# Fitting a nanobody to a bacterial Xcc1710-like protein

The binder covers a surface built from two parts of its target, a bacterial Xcc1710-like domain-containing protein: a loop and strand near the N-terminus, and a helix and loop near the C-terminus. The binder is a nanobody, with three binding loops (CDR1 to CDR3) on a supporting framework. All structures and outcomes here come from computed predictions, not laboratory measurements.

Target sequence: MKFILDDNNSGHAIQNYGAFEITISGKVYRESLVIMPERIIPEWRPARFQELKQEDFAQLASLTPEIVVLGTGSKQHFPDHQLIRPLLEHQIGLEVMATDAACRTYNILMSEGRRVAAALIMIGE

Starting binder: EVQLVESGGGLVQAGGSLRLSCAASGRTSGIAIMGWFRQAPGKERTFVARIFLKSGITYYADSVKGRFTISRDNAKNTVYLQMNSLKPEDTAIYYCAAMQLNEGFLLTAYWGQGTQVTVSS

A model of the two together, with the target as the first chain:
């Protein structure tokens, strides 16, 4: 799937969230996604927490963020430490939480100018 | 609510300089990002520059790097756009924008009414 890159935006911000939907910069997304201030990856591979693999975290590390915020859906779930090794090896911070909290945390970090990537699994599985 | 008022636009010859100002008023608590966009006749509004007010980090469109500088005055809730080495293609309405983080941690965008900049040959 294609990335949506928008260098002319003031920074991608999460405007709303709910069951099976997240609104970013006026567009509604209904599948797992990664959001950064400068780009959106609209079809991130894991649809559910249980589908997470080390390769998904390696993909996030390749985006070179300072910090990853992982939204695990309706409830907080912690990935096994072996899955997150790519982030640890690149000294990238990780915060894990339910997706509603992840959306709010992303907005806070983005508003502070941090190089944040939020990897968001939809609420309502 | 936030109000943004731009000033400093005008007519200038190519190679000249202008300084735009944008003053924020109203409920300004939580404004995290301010910036400038421009819209040339018959074209879409495009990004020019932004500043993250807490960190001071700035970003510029490639077309203005090295010529334009965004800055802020904390005491006046004001941001500035210093525009040097102006070219006819810089002719546009310049809009100030702000993003405010509300109590629910969602970002709301506010726009000014715009100020005209015209660069003549």
């Amino acid at each position: 799937m294609k990335f949506i890159l928008d260098d002319n935006n003031s920074g991608h911000a999460i405007q709303n969230y709910g069951a099976f939907e997240i609104t970013i910069s006026g567009k509604v997304y209904r599948e797992s996604l990664v959001i950064m201030p400068e780009r959106i990856i609209p079809e991130w591979r894991p649809a559910r927490f249980q589908e997470l693999k080390q390769e998904d975290f390696a993909q996030l590390a390749s985006l070179t963020p300072e910090i990853v915020v992982l939204g695990t859906g309706s409830k907080q779930h912690f990935p096994d430490h072996q899955l997150i090794r790519p982030l640890l090896e690149h000294q990238i911070g990780l915060e894990v939480m339910a997706t509603d909290a992840a959306c709010r945390t992303y907005n806070i970090l983005m508003s502070e100018g941090r190089r944040v990537a939020a990897a968001l699994i939809m609420i309502g599985e | 609510e936030v109000q943004l008022v731009e000033s400093g636009g005008g007519l200038v010859q190519a190679g000249g300089s202008l300084r735009l100002s944008c003053a924020a008023s109203g409920r300004t608590s939580g404004i995290a990002i301010m910036g400038w966009f421009r819209q040339a006749p018959g074209k879409e509004r495009t990004f020019v520059a932004r500043i993250f007010l807490k960190s001071g980090i700035t970003y510029y469109a490639d077309s203005v790097k090295g010529r334009f500088t965004i800055s802020r005055d904390n005491a006046k809730n004001t941001v500035y756009l210093q525009m040097n080495s102006l070219k006819p293609e810089d002719t546009a309405i310049y809009y100030c924008a702000a993003m405010q983080l509300n109590e629910g941690f969602l970002l709301t965008a506010y726009w000014g009414q715009g100020t005209q900049v015209t660069v003549s040959s």

Residues are numbered sequentially along each chain, not by an antibody scheme. Each step makes one or more swaps in the working design, the best binder so far, and is compared with it.

## The loops facing the target helix

Problem 1: Suppose Phe105→Lys is introduced into the binder's CDR3. What happens to binding?

Solution: Probably little changes, and the swap is not kept. Like phenylalanine, lysine lies against target Arg104 and Ile108 while its backbone hydrogen-bonds to target Asn107. The hydrocarbon stretch of lysine may stand in for the ring.

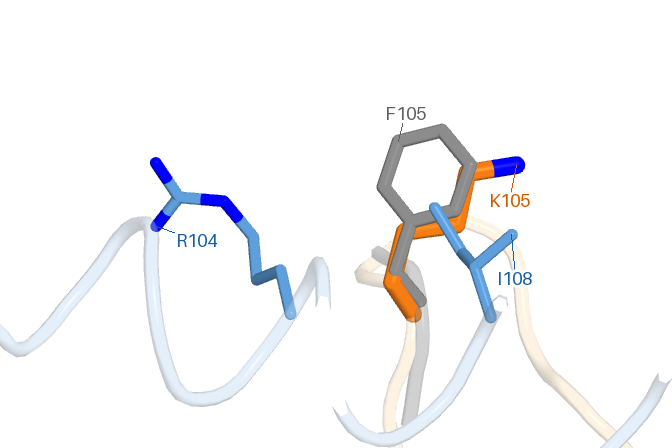
Phe105→Lys, with the old side chain gray, the new one orange, and target Arg104 and Ile108 blue. Only one of the repeated predictions is pictured each time, with dashes for its possible hydrogen bonds; a bond that most other predictions lack is treated as absent in the text.

Problem 2: Do Phe52→Leu in CDR2 and Met99→Ser in CDR3 improve recognition of the target?

Solution: No, predicted recognition is far worse. Binder Phe52 rests on target Met110, Ser111 and Gly113, while Met99 grazes target Ser10, Gly11 and Ala13. With both side chains smaller, the binder cannot be placed reliably, and neither swap can be blamed alone.

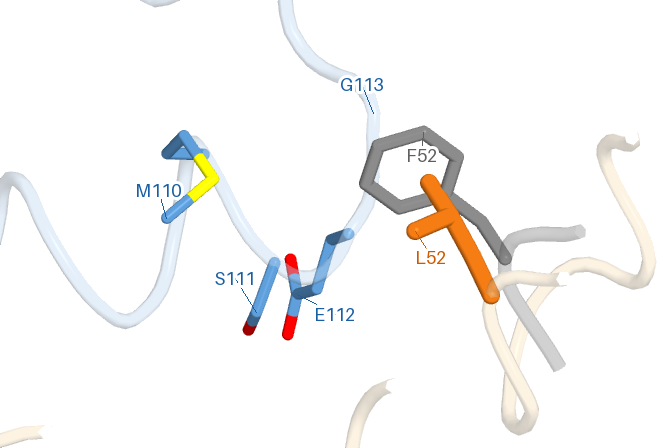
Phe52→Leu beside target Met110, Ser111, Glu112 and Gly113.

Problem 3: In which direction does Ser55→Asp in CDR2 push binding?

Solution: Downward, in the prediction. Serine sits just within reach of target Glu112, and the aspartate variant has no dependable bound structure. Repulsion between two negative charges is a plausible cause.

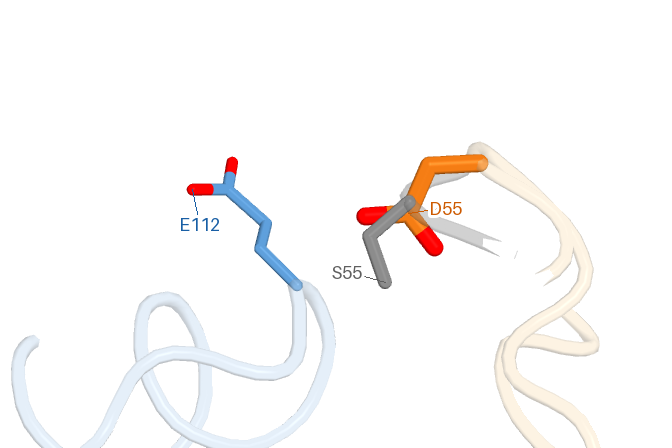
Ser55→Asp beside target Glu112.

Problem 4: Suppose the binder receives Phe105→Gly. How does binding respond?

Solution: It is expected to stay about the same, so the starting design stands. Glycine gives up the contacts with target Arg104 and Ile108 but keeps the backbone hydrogen bond to Asn107. Elsewhere, binder Ile57 and Trp111 reach target Gly113 and Lys2, respectively, while binder Phe37 leaves target Ser10. The backbone at position 105 seems to matter more than the side chain.

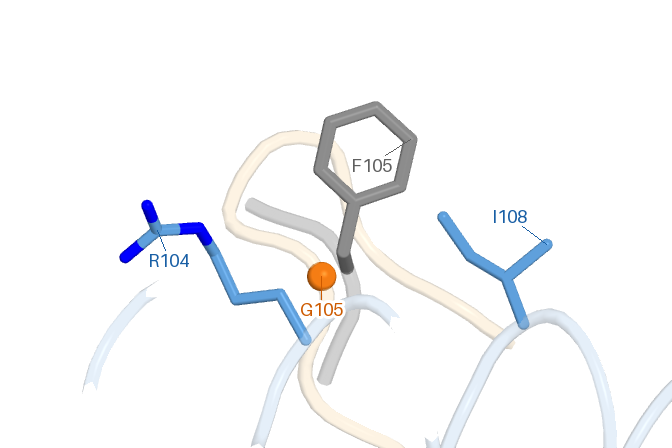
Phe105→Gly beside target Arg104 and Ile108.

Problem 5: Does Leu101→Thr in CDR3 confer improved recognition?

Solution: No, modelled recognition worsens sharply. Leucine leans on Asn107 of the target helix, whereas threonine yields no trustworthy placement of the binder. A shorter, more polar side chain may be unable to fill that space.

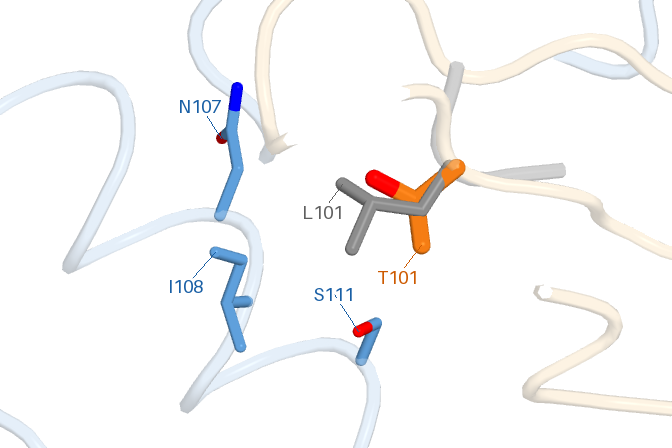
Leu101→Thr beside target Asn107, Ile108 and Ser111.

Problem 6: Which way does Ala32→Pro in CDR1 move binding?

Solution: Steeply downward, as computed. Alanine fits against target Ser111, and with proline the bound arrangement becomes uncertain. Proline restricts the backbone and removes its amide hydrogen, so it may distort the loop.

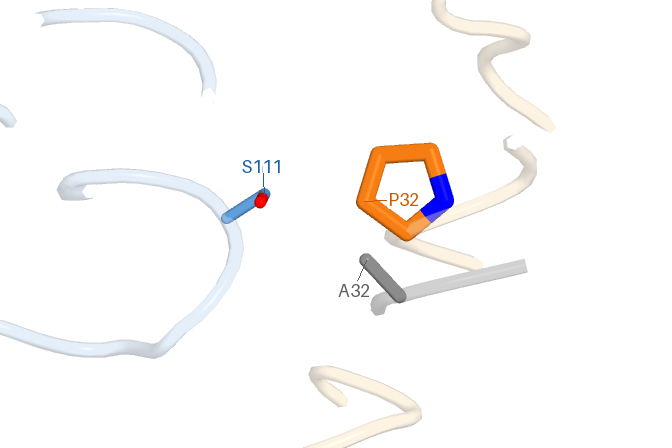
Ala32→Pro beside target Ser111.

## Between the target strand and helix

Problem 7: Suppose Ile33→Lys in CDR1 and Leu106→Pro in CDR3 arrive together. What happens to binding?

Solution: It is predicted to weaken greatly. Binder Ile33 touches target Met110, and Leu106 covers Gln15 and Tyr17 on the target strand. The variant has no reliable fit. A charge beside methionine or a proline against the strand could each do harm, but this step does not separate them.

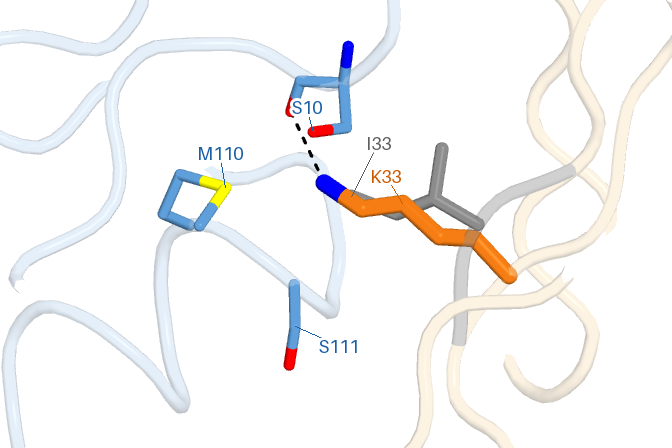
Ile33→Lys beside target Ser10, Met110 and Ser111.

Problem 8: Do Phe105→Lys and Leu107→Met, both in CDR3, improve recognition?

Solution: Yes, predicted recognition improves greatly, and both swaps enter the working design. Lys105 preserves the contacts of phenylalanine. Binder Met107 keeps leucine's contacts with target Ala13 and Asn107, reaches Ser111, and gains a backbone-to-backbone hydrogen bond with Ile14. Since Lys105 alone changes little, the gain points to methionine, at least alongside lysine. Its longer, flexible chain may span the gap to the helix better.

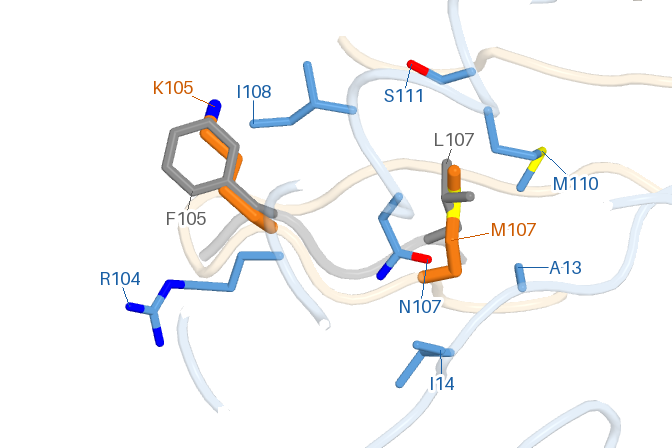
Leu107→Met and Phe105→Lys among target Ala13, Ile14, Arg104, Asn107, Ile108 and Ser111.

Problem 9: In which direction do Phe52→Leu, Ser55→Gly and Met107→Leu push binding?

Solution: Far downward, by prediction. Binder Leu52 only skims target Met110 and Gly113, and Gly55 has no stable contact. Leu107 loses target Ser111 but retains the bond to Ile14, which therefore does not require methionine. The whole binder shifts, gaining contacts with target Pro37 and Glu112 while losing others, including that of its Leu101 with target Asn107. No single swap can be assigned the loss.

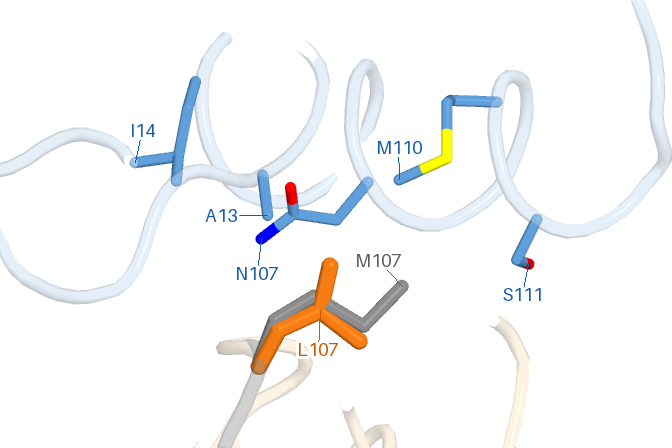
Met107→Leu among target Ala13, Ile14, Asn107, Met110 and Ser111.

Problem 10: Suppose Met99→Trp is introduced into CDR3. What becomes of binding?

Solution: Little change is predicted, and methionine stays. Tryptophan turns a glancing touch on target Ala13 into firm contact, but binder Arg50 loses its packing and hydrogen bond with target Ser10. The gain and loss may cancel.

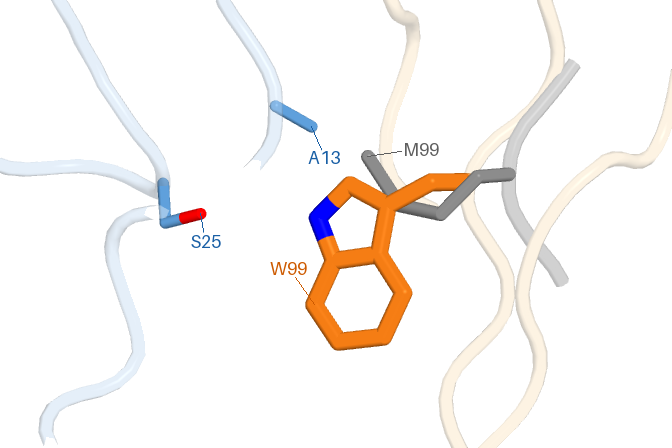
Met99→Trp beside target Ala13 and Ser25.

Problem 11: Does Met107→Phe give the binder better recognition?

Solution: No, computed recognition is about the same, so Met107 remains. The ring keeps the contacts with target Ala13, Ile14 and Asn107, and meets Met110 instead of Ser111, while other contacts come and go around it. Methionine and phenylalanine both touch more of the helix than leucine does, which may explain their similar showing.

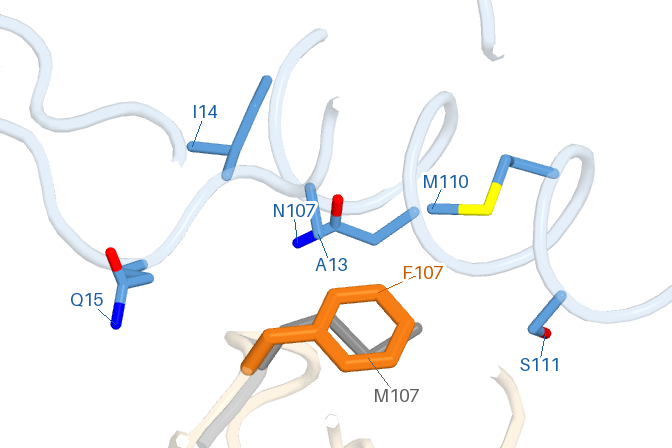
Met107→Phe among target Ala13, Ile14, Gln15, Asn107, Met110 and Ser111.

## The helix end and neighbouring target loops

Problem 12: Which way does Ser55→Asn in CDR2 push binding?

Solution: Nowhere much, in the prediction, and serine stays. Serine brushes target Glu112 and Gly113, whereas asparagine hydrogen-bonds to the Glu112 backbone. Such a bond may merely replace one to water. Tolerance of this neutral counterpart of aspartate fits the idea that charge is the difficulty in step 3.

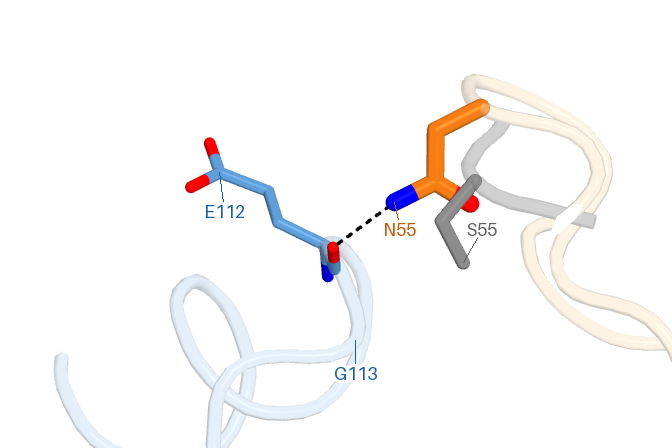
Ser55→Asn beside target Glu112 and Gly113.

Problem 13: Suppose Phe52→Thr in CDR2 is combined with Gly104→Glu and Ala109→Asn in CDR3. What happens to binding?

Solution: It is predicted to improve, and all three swaps join the working design. Thr52 only brushes target Ser111, Glu112 and Gly113, giving up the ring's close packing. Binder positions 104 and 109 remain in faint contact with target Arg104 and Gln15, respectively, and binder Phe47 stops packing against target Asn8. Glutamate might attract the nearby arginine, but the contacts do not explain the gain or single out a swap.

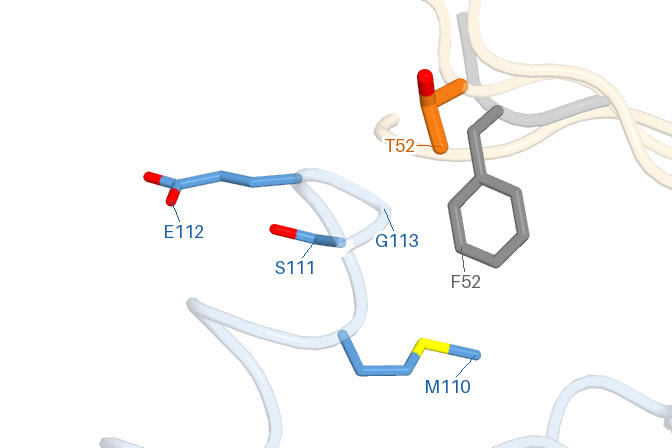
Phe52→Thr beside target Met110, Ser111, Glu112 and Gly113.

Problem 14: Does Tyr59→Gln in CDR2 improve recognition?

Solution: No, modelled recognition worsens, so tyrosine stays. It hydrogen-bonds to the backbone of target Gly113, while glutamine finds no lasting partner, perhaps because it is too short. Binder Arg50 also loses target Gly11, although binder Phe37 gains target Ser10.

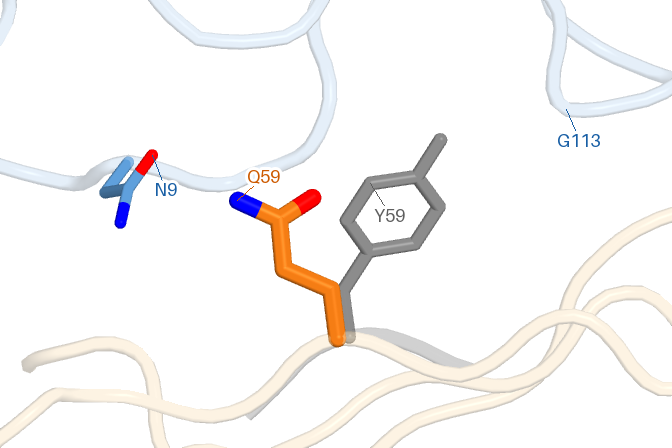
Tyr59→Gln beside target Asn9 and Gly113.

Problem 15: In which direction does Met99→Trp push binding in the present working design?

Solution: Strongly upward, as predicted, and the swap is kept. Here methionine lies against target Ala13 and Met110, whereas tryptophan settles on target Gly11 and hydrogen-bonds to its backbone. Binder Arg50 and Asn109 also gain hydrogen bonds to target Ser10 and Gln15, respectively. The same swap changes little in step 10, so the swaps from step 13 apparently let tryptophan make better use of its broad ring and hydrogen-bond donor.

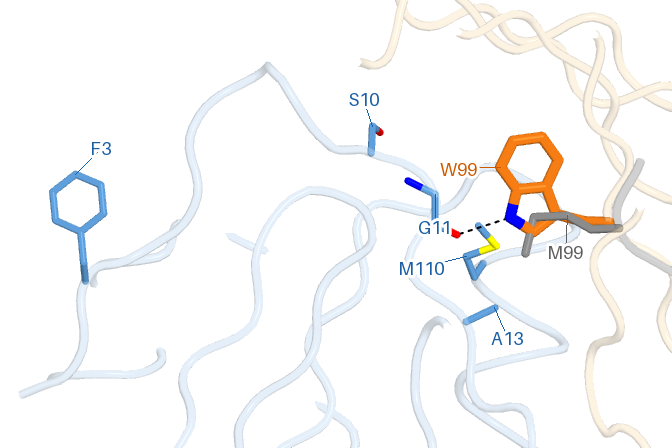
Met99→Trp among target Phe3, Ser10, Gly11, Ala13 and Met110.

## The whole interface

The best design carries Phe52→Thr, Met99→Trp, Gly104→Glu, Phe105→Lys, Leu107→Met and Ala109→Asn. It is predicted to bind far better than the start, with a confidently modelled interface.

Its sequence: EVQLVESGGGLVQAGGSLRLSCAASGRTSGIAIMGWFRQAPGKERTFVARITLKSGITYYADSVKGRFTISRDNAKNTVYLQMNSLKPEDTAIYYCAAWQLNEEKLMTNYWGQGTQVTVSS

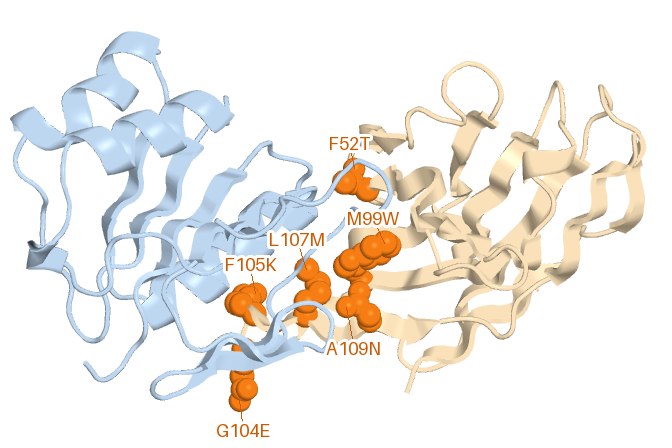
The final complex, with the target pale blue, the binder pale orange, and side chains that differ from the start as orange spheres.

The predictions favor a CDR3 that bridges the target's strand and helix. Binder position 107 suits a long hydrophobic side chain, methionine or phenylalanine, with its backbone bonded to target Ile14. Binder Leu106 covers the strand and Leu101 meets the helix, while position 105 bonds through its backbone and accepts very different side chains. Tryptophan at 99 is favored in the company of Thr52, Glu104 and Asn109.

Around this core, the favored binder keeps nonpolar Ala32 and Ile33 against the helix, Tyr59 reaching target Gly113, and Thr46, Phe47 and Arg50 along the target loop from Asn8 to Gly11. The predictions argue against proline at 32, aspartate at 55, glutamine at 59 and threonine at 101. Leucine at 52, glycine at 55, serine at 99, lysine at 33 and proline at 106 also deserve caution, though they are tested only alongside other swaps.